# A minibinder against bacterial L-fucose mutarotase

The starting design was a helical minibinder of 93 residues that lay against its target, a bacterial L-fucose mutarotase, through three helices and a loop. Every structure and effect described here came from computational prediction, not measurement.

Target sequence: MTFTDCIHPDLLKALATAGHGSNILIADGNFPADIGVPERTEKVFLNYAPDKPRVTEVLETVSKLVNIESAVVAVRDDMNDTPIMKEFQEYLPEGVTIQKQKRWDFRASCMAPETGLLIQTGDLRLYGCILLTVGIRTE

Starting design: HPELTPEEERELARFSPSRQFLAEQLMLPVVRAARRGDPAAFRRVTAEVRRFLEQSEREIERGLMSGPDDRAFLALMERVFERVAPESARLLQ

Computed backbone of the complex, before any changes:
Amino acid sequence: MTFTDCIHPDLLKALATAGHGSNILIADGNFPADIGVPERTEKVFLNYAPDKPRVTEVLETVSKLVNIESAVVAVRDDMNDTPIMKEFQEYLPEGVTIQKQKRWDFRASCMAPETGLLIQTGDLRLYGCILLTVGIRTE
Amino acid sequence: HPELTPEEERELARFSPSRQFLAEQLMLPVVRAARRGDPAAFRRVTAEVRRFLEQSEREIERGLMSGPDDRAFLALMERVFERVAPESARLLQ
């Protein structure tokens, strides 16, 4: 067992290989993994039960292991915050503002070649995905 | 874009770059599954694309997506899918 908060062997390997400027998608349980990211994207399936794990629990762990340079979420056309966005902000580095994209723009972002890792959760909350860009580690 | 006809590409050019990219990328898993001769994958990804389009229609009906360009873009994606899916299915025969 590692000393870090992440002990999942496949997730640890995937996070260790995530380079600067690559994207990590933490997807809610309804995200269609087969069509929603590039074919070459590394996929880690954590969705062992309904609502388990939640995207926010995974984000808390990921934020301790990689530097997050930017974050993007999907929103409805009214651009209002979803309840989950307040929770996301708690785990992001100081100065990282969550960027909002409408649903189709968000899906296009997930399909971009920069999406190197998909972490599939069981989170039942709608609009619960977050797309992270890995930053530089300077320490 | 090998999954789109020239006419579909011209219609698509009216939309934002992200919309153009989405329309192109949405069809790729369907074509790839058929070219690989993988009927189970083809059925699975085709069902997922259909579900994505149906969910988009419901969001427009509920006013969660409401622009006139949104209806036109969805109609284009639906027409492309309705052509691509059966053409790709013939590769599995």

Binder helices 2, 3 and 4 surrounded the target's W104, and helices 2 and 3 also covered its I35. Helix 2 reached along the target's A108, M111 and A112, while the loop after helix 3 ran beside its R76 and D77. Each variant was made from the best design so far, the incumbent, and compared with it.

Variant 1. V49M was flagged as probably binding far more loosely than the incumbent. V49, in binder helix 3, had rested on the target's I35. The longer methionine may not have fitted there, but the complex could not be modelled reliably enough to tell.

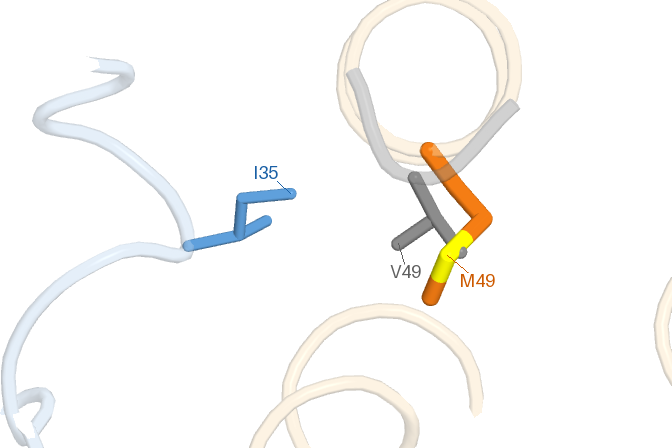
V49M beside target I35, with the old side chain in gray, the new one in orange and the target in blue. The close-ups each come from a single predicted structure, whose polar contacts are dashed; the text counts only contacts that most of the models share.

Variant 2. L26A/L64E had an unfavorable predicted effect on binding. In the binder's loop, E64 kept leucine's contacts and added a salt bridge to target R76. In helix 2, L26 had grazed target I35 and M111, whereas alanine grazed only M111, and binder L22 lost M111. Poorer packing may have outweighed the new charge pair, though neither change was tested alone.

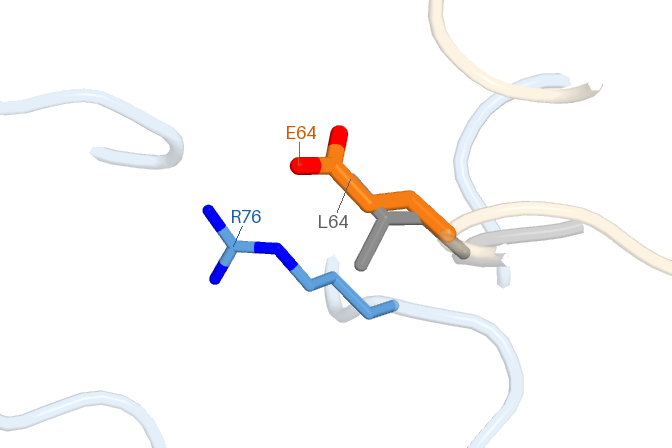
L64E beside target R76.

Variant 3. G67E was likely beneficial for binding, relative to the incumbent. The loop glycine had only brushed target D77. Glutamate made a backbone hydrogen bond to it, and lay against target K102 in a salt bridge. These gains apparently outweighed having another negative charge near D77. The change was carried forward.

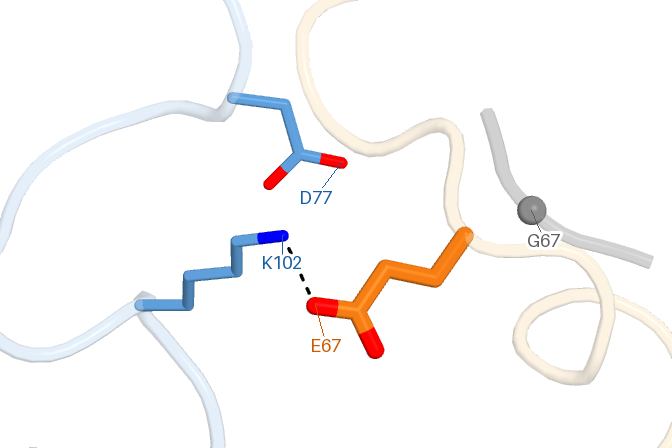
G67E with target D77 and K102.

Variant 4. With D70S in place, the target was predicted to be engaged far worse than by the incumbent. Serine kept this helix 4 position against target W104 and removed a negative charge near target D77. That might have been expected to help, and the contacts did not explain the loss.

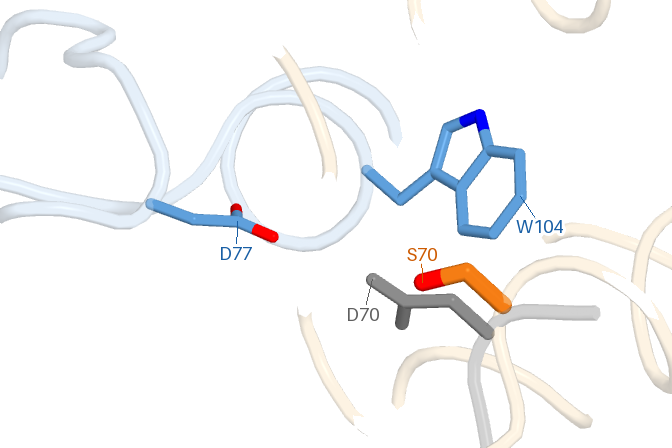
D70S with target D77 and W104.

Variant 5. F21L/F52L came out as probably much looser than the incumbent. In helix 2, F21 had covered target A108, M111 and A112, but leucine reached only A112. In helix 3, L52 kept target R107 but lost W104, and binder S56 and E59 lost hydrogen bonds. Leucine probably could not fill the space of a ring at one or both sites.

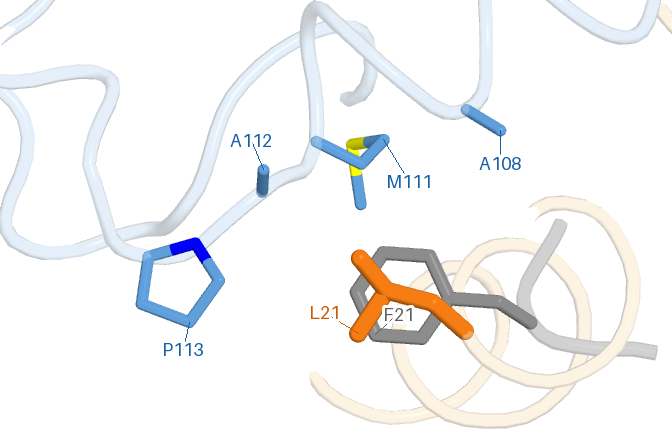
F21L with target A108, M111, A112 and P113.

Variant 6. For E48Q/S56D, the computed effect on binding was strongly unfavorable. Both sites lay in helix 3. Q48 replaced a like-charge approach to target D34 with a hydrogen bond, though it left target P32. S56 had hydrogen-bonded to target R103 and W104, whereas aspartate found no lasting partner. A charge beside the tryptophan may have been costly, but its share was not isolated.

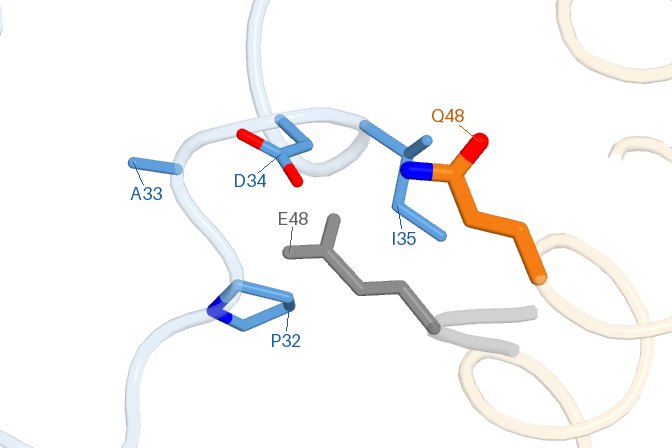
E48Q with target P32, A33, D34 and I35.

Variant 7. M65L was likely detrimental to binding, compared with the incumbent. The loop methionine had touched both R103 and W104 of the target, and leucine kept only W104. The branched side chain presumably lacked methionine's reach and flexibility.

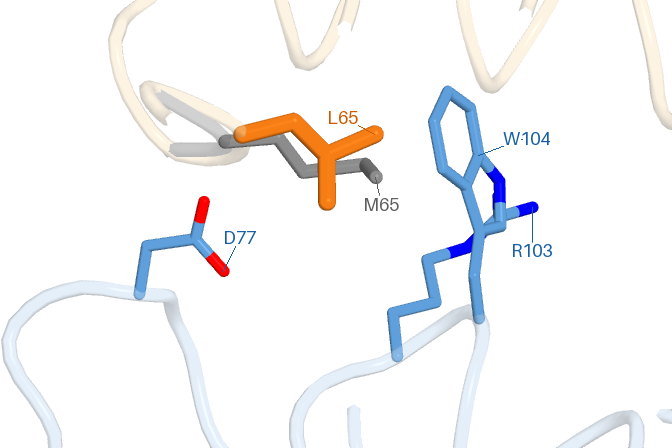
M65L with target D77, R103 and W104.

Variant 8. With V49T/F52L, modelled binding fell far below the incumbent's. Threonine put a polar group into helix 3 and only skimmed target I35, where valine had packed. L52 picked up target I35 but again lost W104. Either change could have weakened the nonpolar center of the interface.

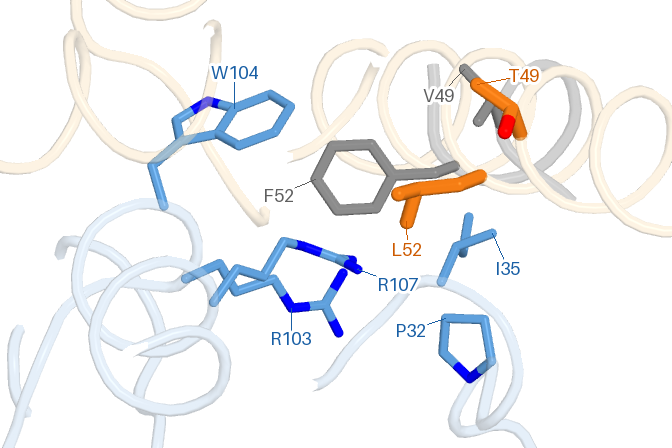
V49T and F52L with target P32, I35, R103, W104 and R107.

Variant 9. L64D/R71V was flagged as probably binding more tightly than the incumbent. D64 kept the loop's packing on target R76 and its backbone hydrogen bond with target D77, adding a salt bridge to R76 and a hydrogen bond to target Y127. Binder S56 switched its hydrogen bonding to target R107. Position 71, in helix 4, had no persistent target contact before or after, so D64 seemed the likelier cause, though this was not isolated. Both changes were carried forward.

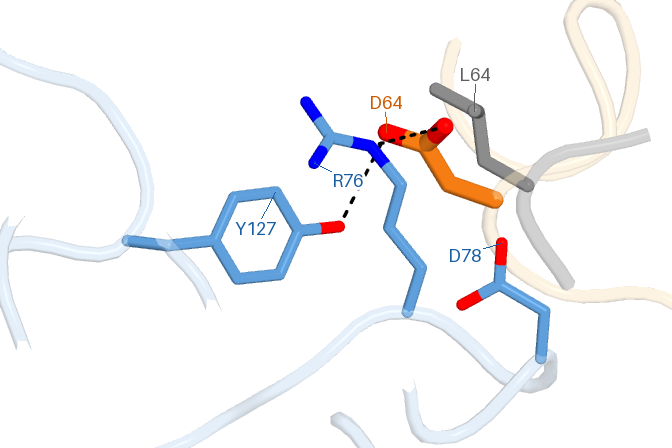
L64D with target R76, D78 and Y127.

Variant 10. E48M/D64Y had a strongly unfavorable predicted effect on binding. Y64 still leaned on target R76 but gave up the salt bridge and the hydrogen bonds to target D77 and Y127. M48 lay on target D34 and I35, while binder V49 lost I35. The loop's lost polar contacts were a plausible cause, although M48 may have contributed.

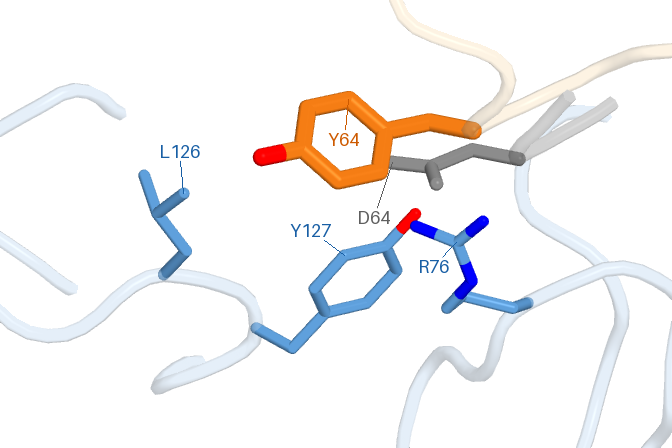
D64Y with target R76, L126 and Y127.

Variant 11. R36K/S66N was likely neutral for binding, relative to the incumbent. Lysine preserved the salt bridge from helix 2 to target E39. The hydrogen bond from loop position 66 to target D77 also survived, presumably because it used the backbone. Neither change was kept.

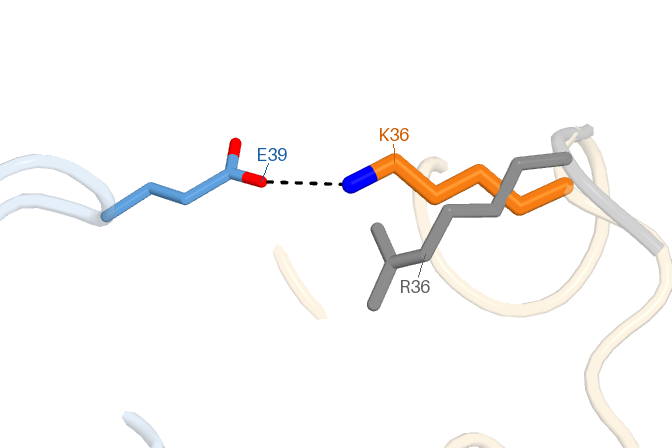
R36K beside target E39.

Variant 12. With F21L/F52M in place, the target was expected to be held less well than by the incumbent. M52 retained the ring's contacts with target I35, W104 and R107. L21, however, had no stable contact, leaving the target's A108, M111 and A112 without their phenylalanine partner. This pointed toward position 21 without clearing the methionine.

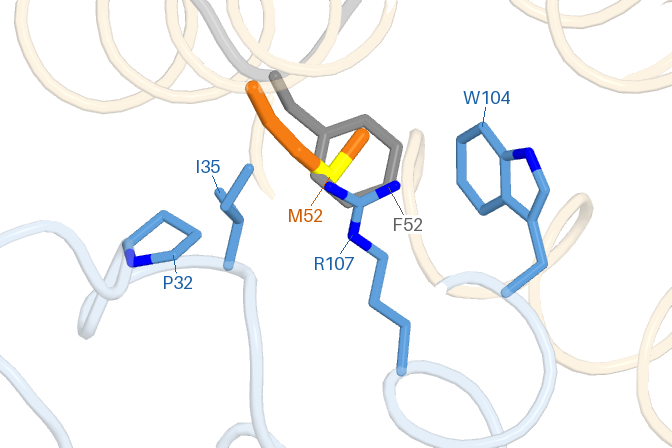
F52M with target P32, I35, W104 and R107.

Variant 13. I60V came out as probably looser than the incumbent. Neither residue at this helix 3 position made regular contact with the target. Nearby, binder S56 and E59 lost their polar links to target R107, and binder D64 lost target Y127. The larger isoleucine may have helped position these neighbors.

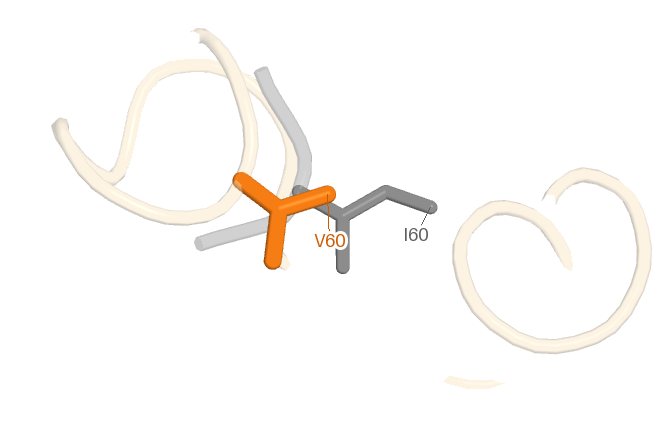
I60V, with no target residue near enough to draw.

Variant 14. V49M, tried on the newer incumbent, had a strongly unfavorable computed effect on binding. Methionine scarcely reached target I35, binder V45 lost that residue, and the salt bridges from binder R36 and R44 to target E39 and D34 disappeared. The extra length probably disturbed a close fit.

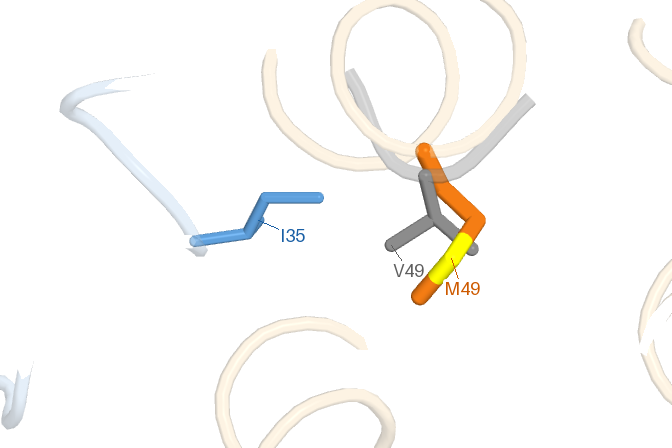
V49M beside target I35.

Variant 15. E59L/P86A was likely neutral for binding, compared with the incumbent. In helix 3, leucine exchanged salt bridges with target R103 and R107 for packing against R103. Position 86, in helix 4, stayed off the interface. Contact with the arginine's hydrocarbon stem may have made up for the charge pairs. Neither change was kept.

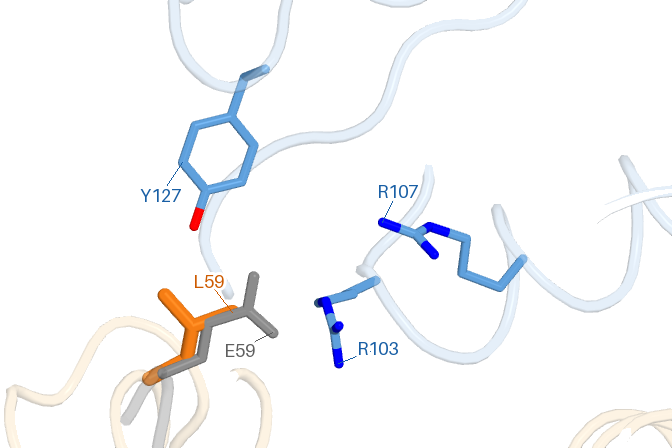
E59L with target R103, R107 and Y127.

Variant 16. With M65R in place, predicted binding was far worse than the incumbent's. Arginine kept target W104 and formed a salt bridge with target D77, but left R103. Binder L22 and F52 also lost target M111 and I35, respectively. As with leucine, giving up methionine's fit across R103 and W104 appeared costly.

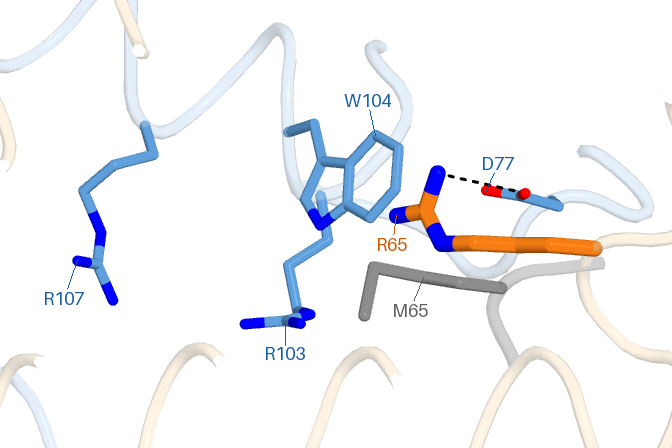
M65R with target D77, R103, W104 and R107.

Variant 17. D70S, repeated on the newer incumbent, was flagged as probably far looser. Here D70 had hydrogen-bonded to target W104. Serine made a backbone hydrogen bond to W104 and another hydrogen bond to target D77, yet binder helix 2 lost contacts with target A108, I35 and E39. Aspartate may have supported the binder's shape, as the local contacts again offered little explanation.

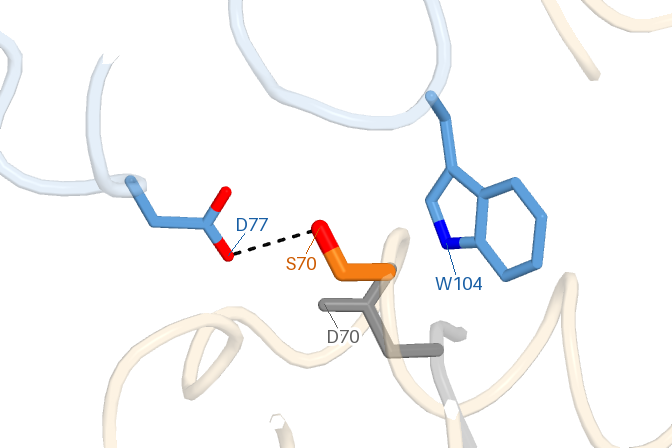
D70S beside target D77 and W104.

Variant 18. R32N had a neutral predicted effect on binding. In helix 2, the salt bridge to target E39 gave way to a hydrogen bond and packing with the same residue, suggesting that an uncharged polar partner sufficed. The change was not kept.

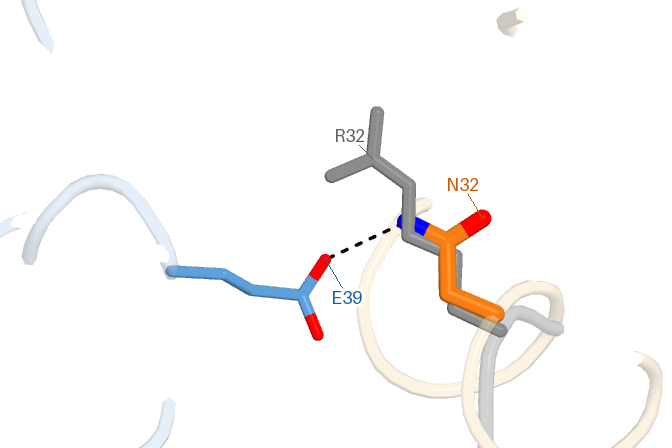
R32N beside target E39.

The best design was variant 9, which carried L64D/G67E/R71V. It was predicted to bind better than the start, with a confidently modelled interface.

Final design: HPELTPEEERELARFSPSRQFLAEQLMLPVVRAARRGDPAAFRRVTAEVRRFLEQSEREIERGDMSEPDDVAFLALMERVFERVAPESARLLQ

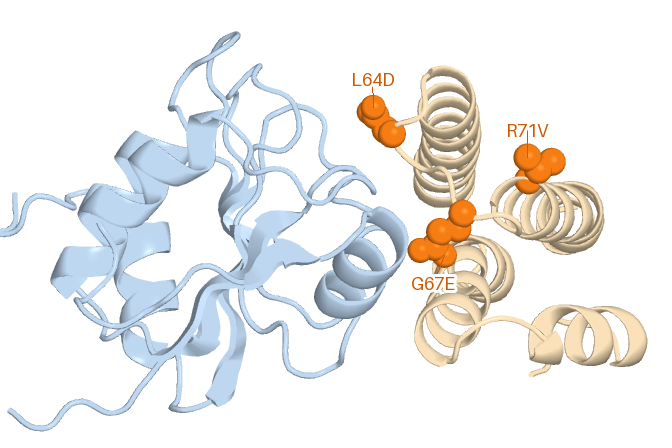
The final complex, with the target in pale blue, the binder in pale orange and side chains that differ from the start as orange spheres.

The predictions favored a closely fitted nonpolar center. On the binder, that meant F52 across target I35, W104 and R107, F21 over target A108, M111 and A112, compact V49 on target I35, and flexible M65 across target R103 and W104. Methionine at 49 and leucine or arginine at 65 were disfavored on their own. Every variant replacing F21, F52, E48 or S56 also fared worse, though always with a second change present. Binder D70 and I60 were worth keeping even though their contacts did not show why.

Around that center, the predictions favored acidic residues in the binder's loop facing the target's basic ones: glutamate at 67 for K102 and, as tested alongside R71V, aspartate at 64 for R76. Binder positions 32, 36, 59 and 66 tolerated the replacements tried. New salt bridges were best avoided where they came at the expense of packing around the target's I35, W104 or M111.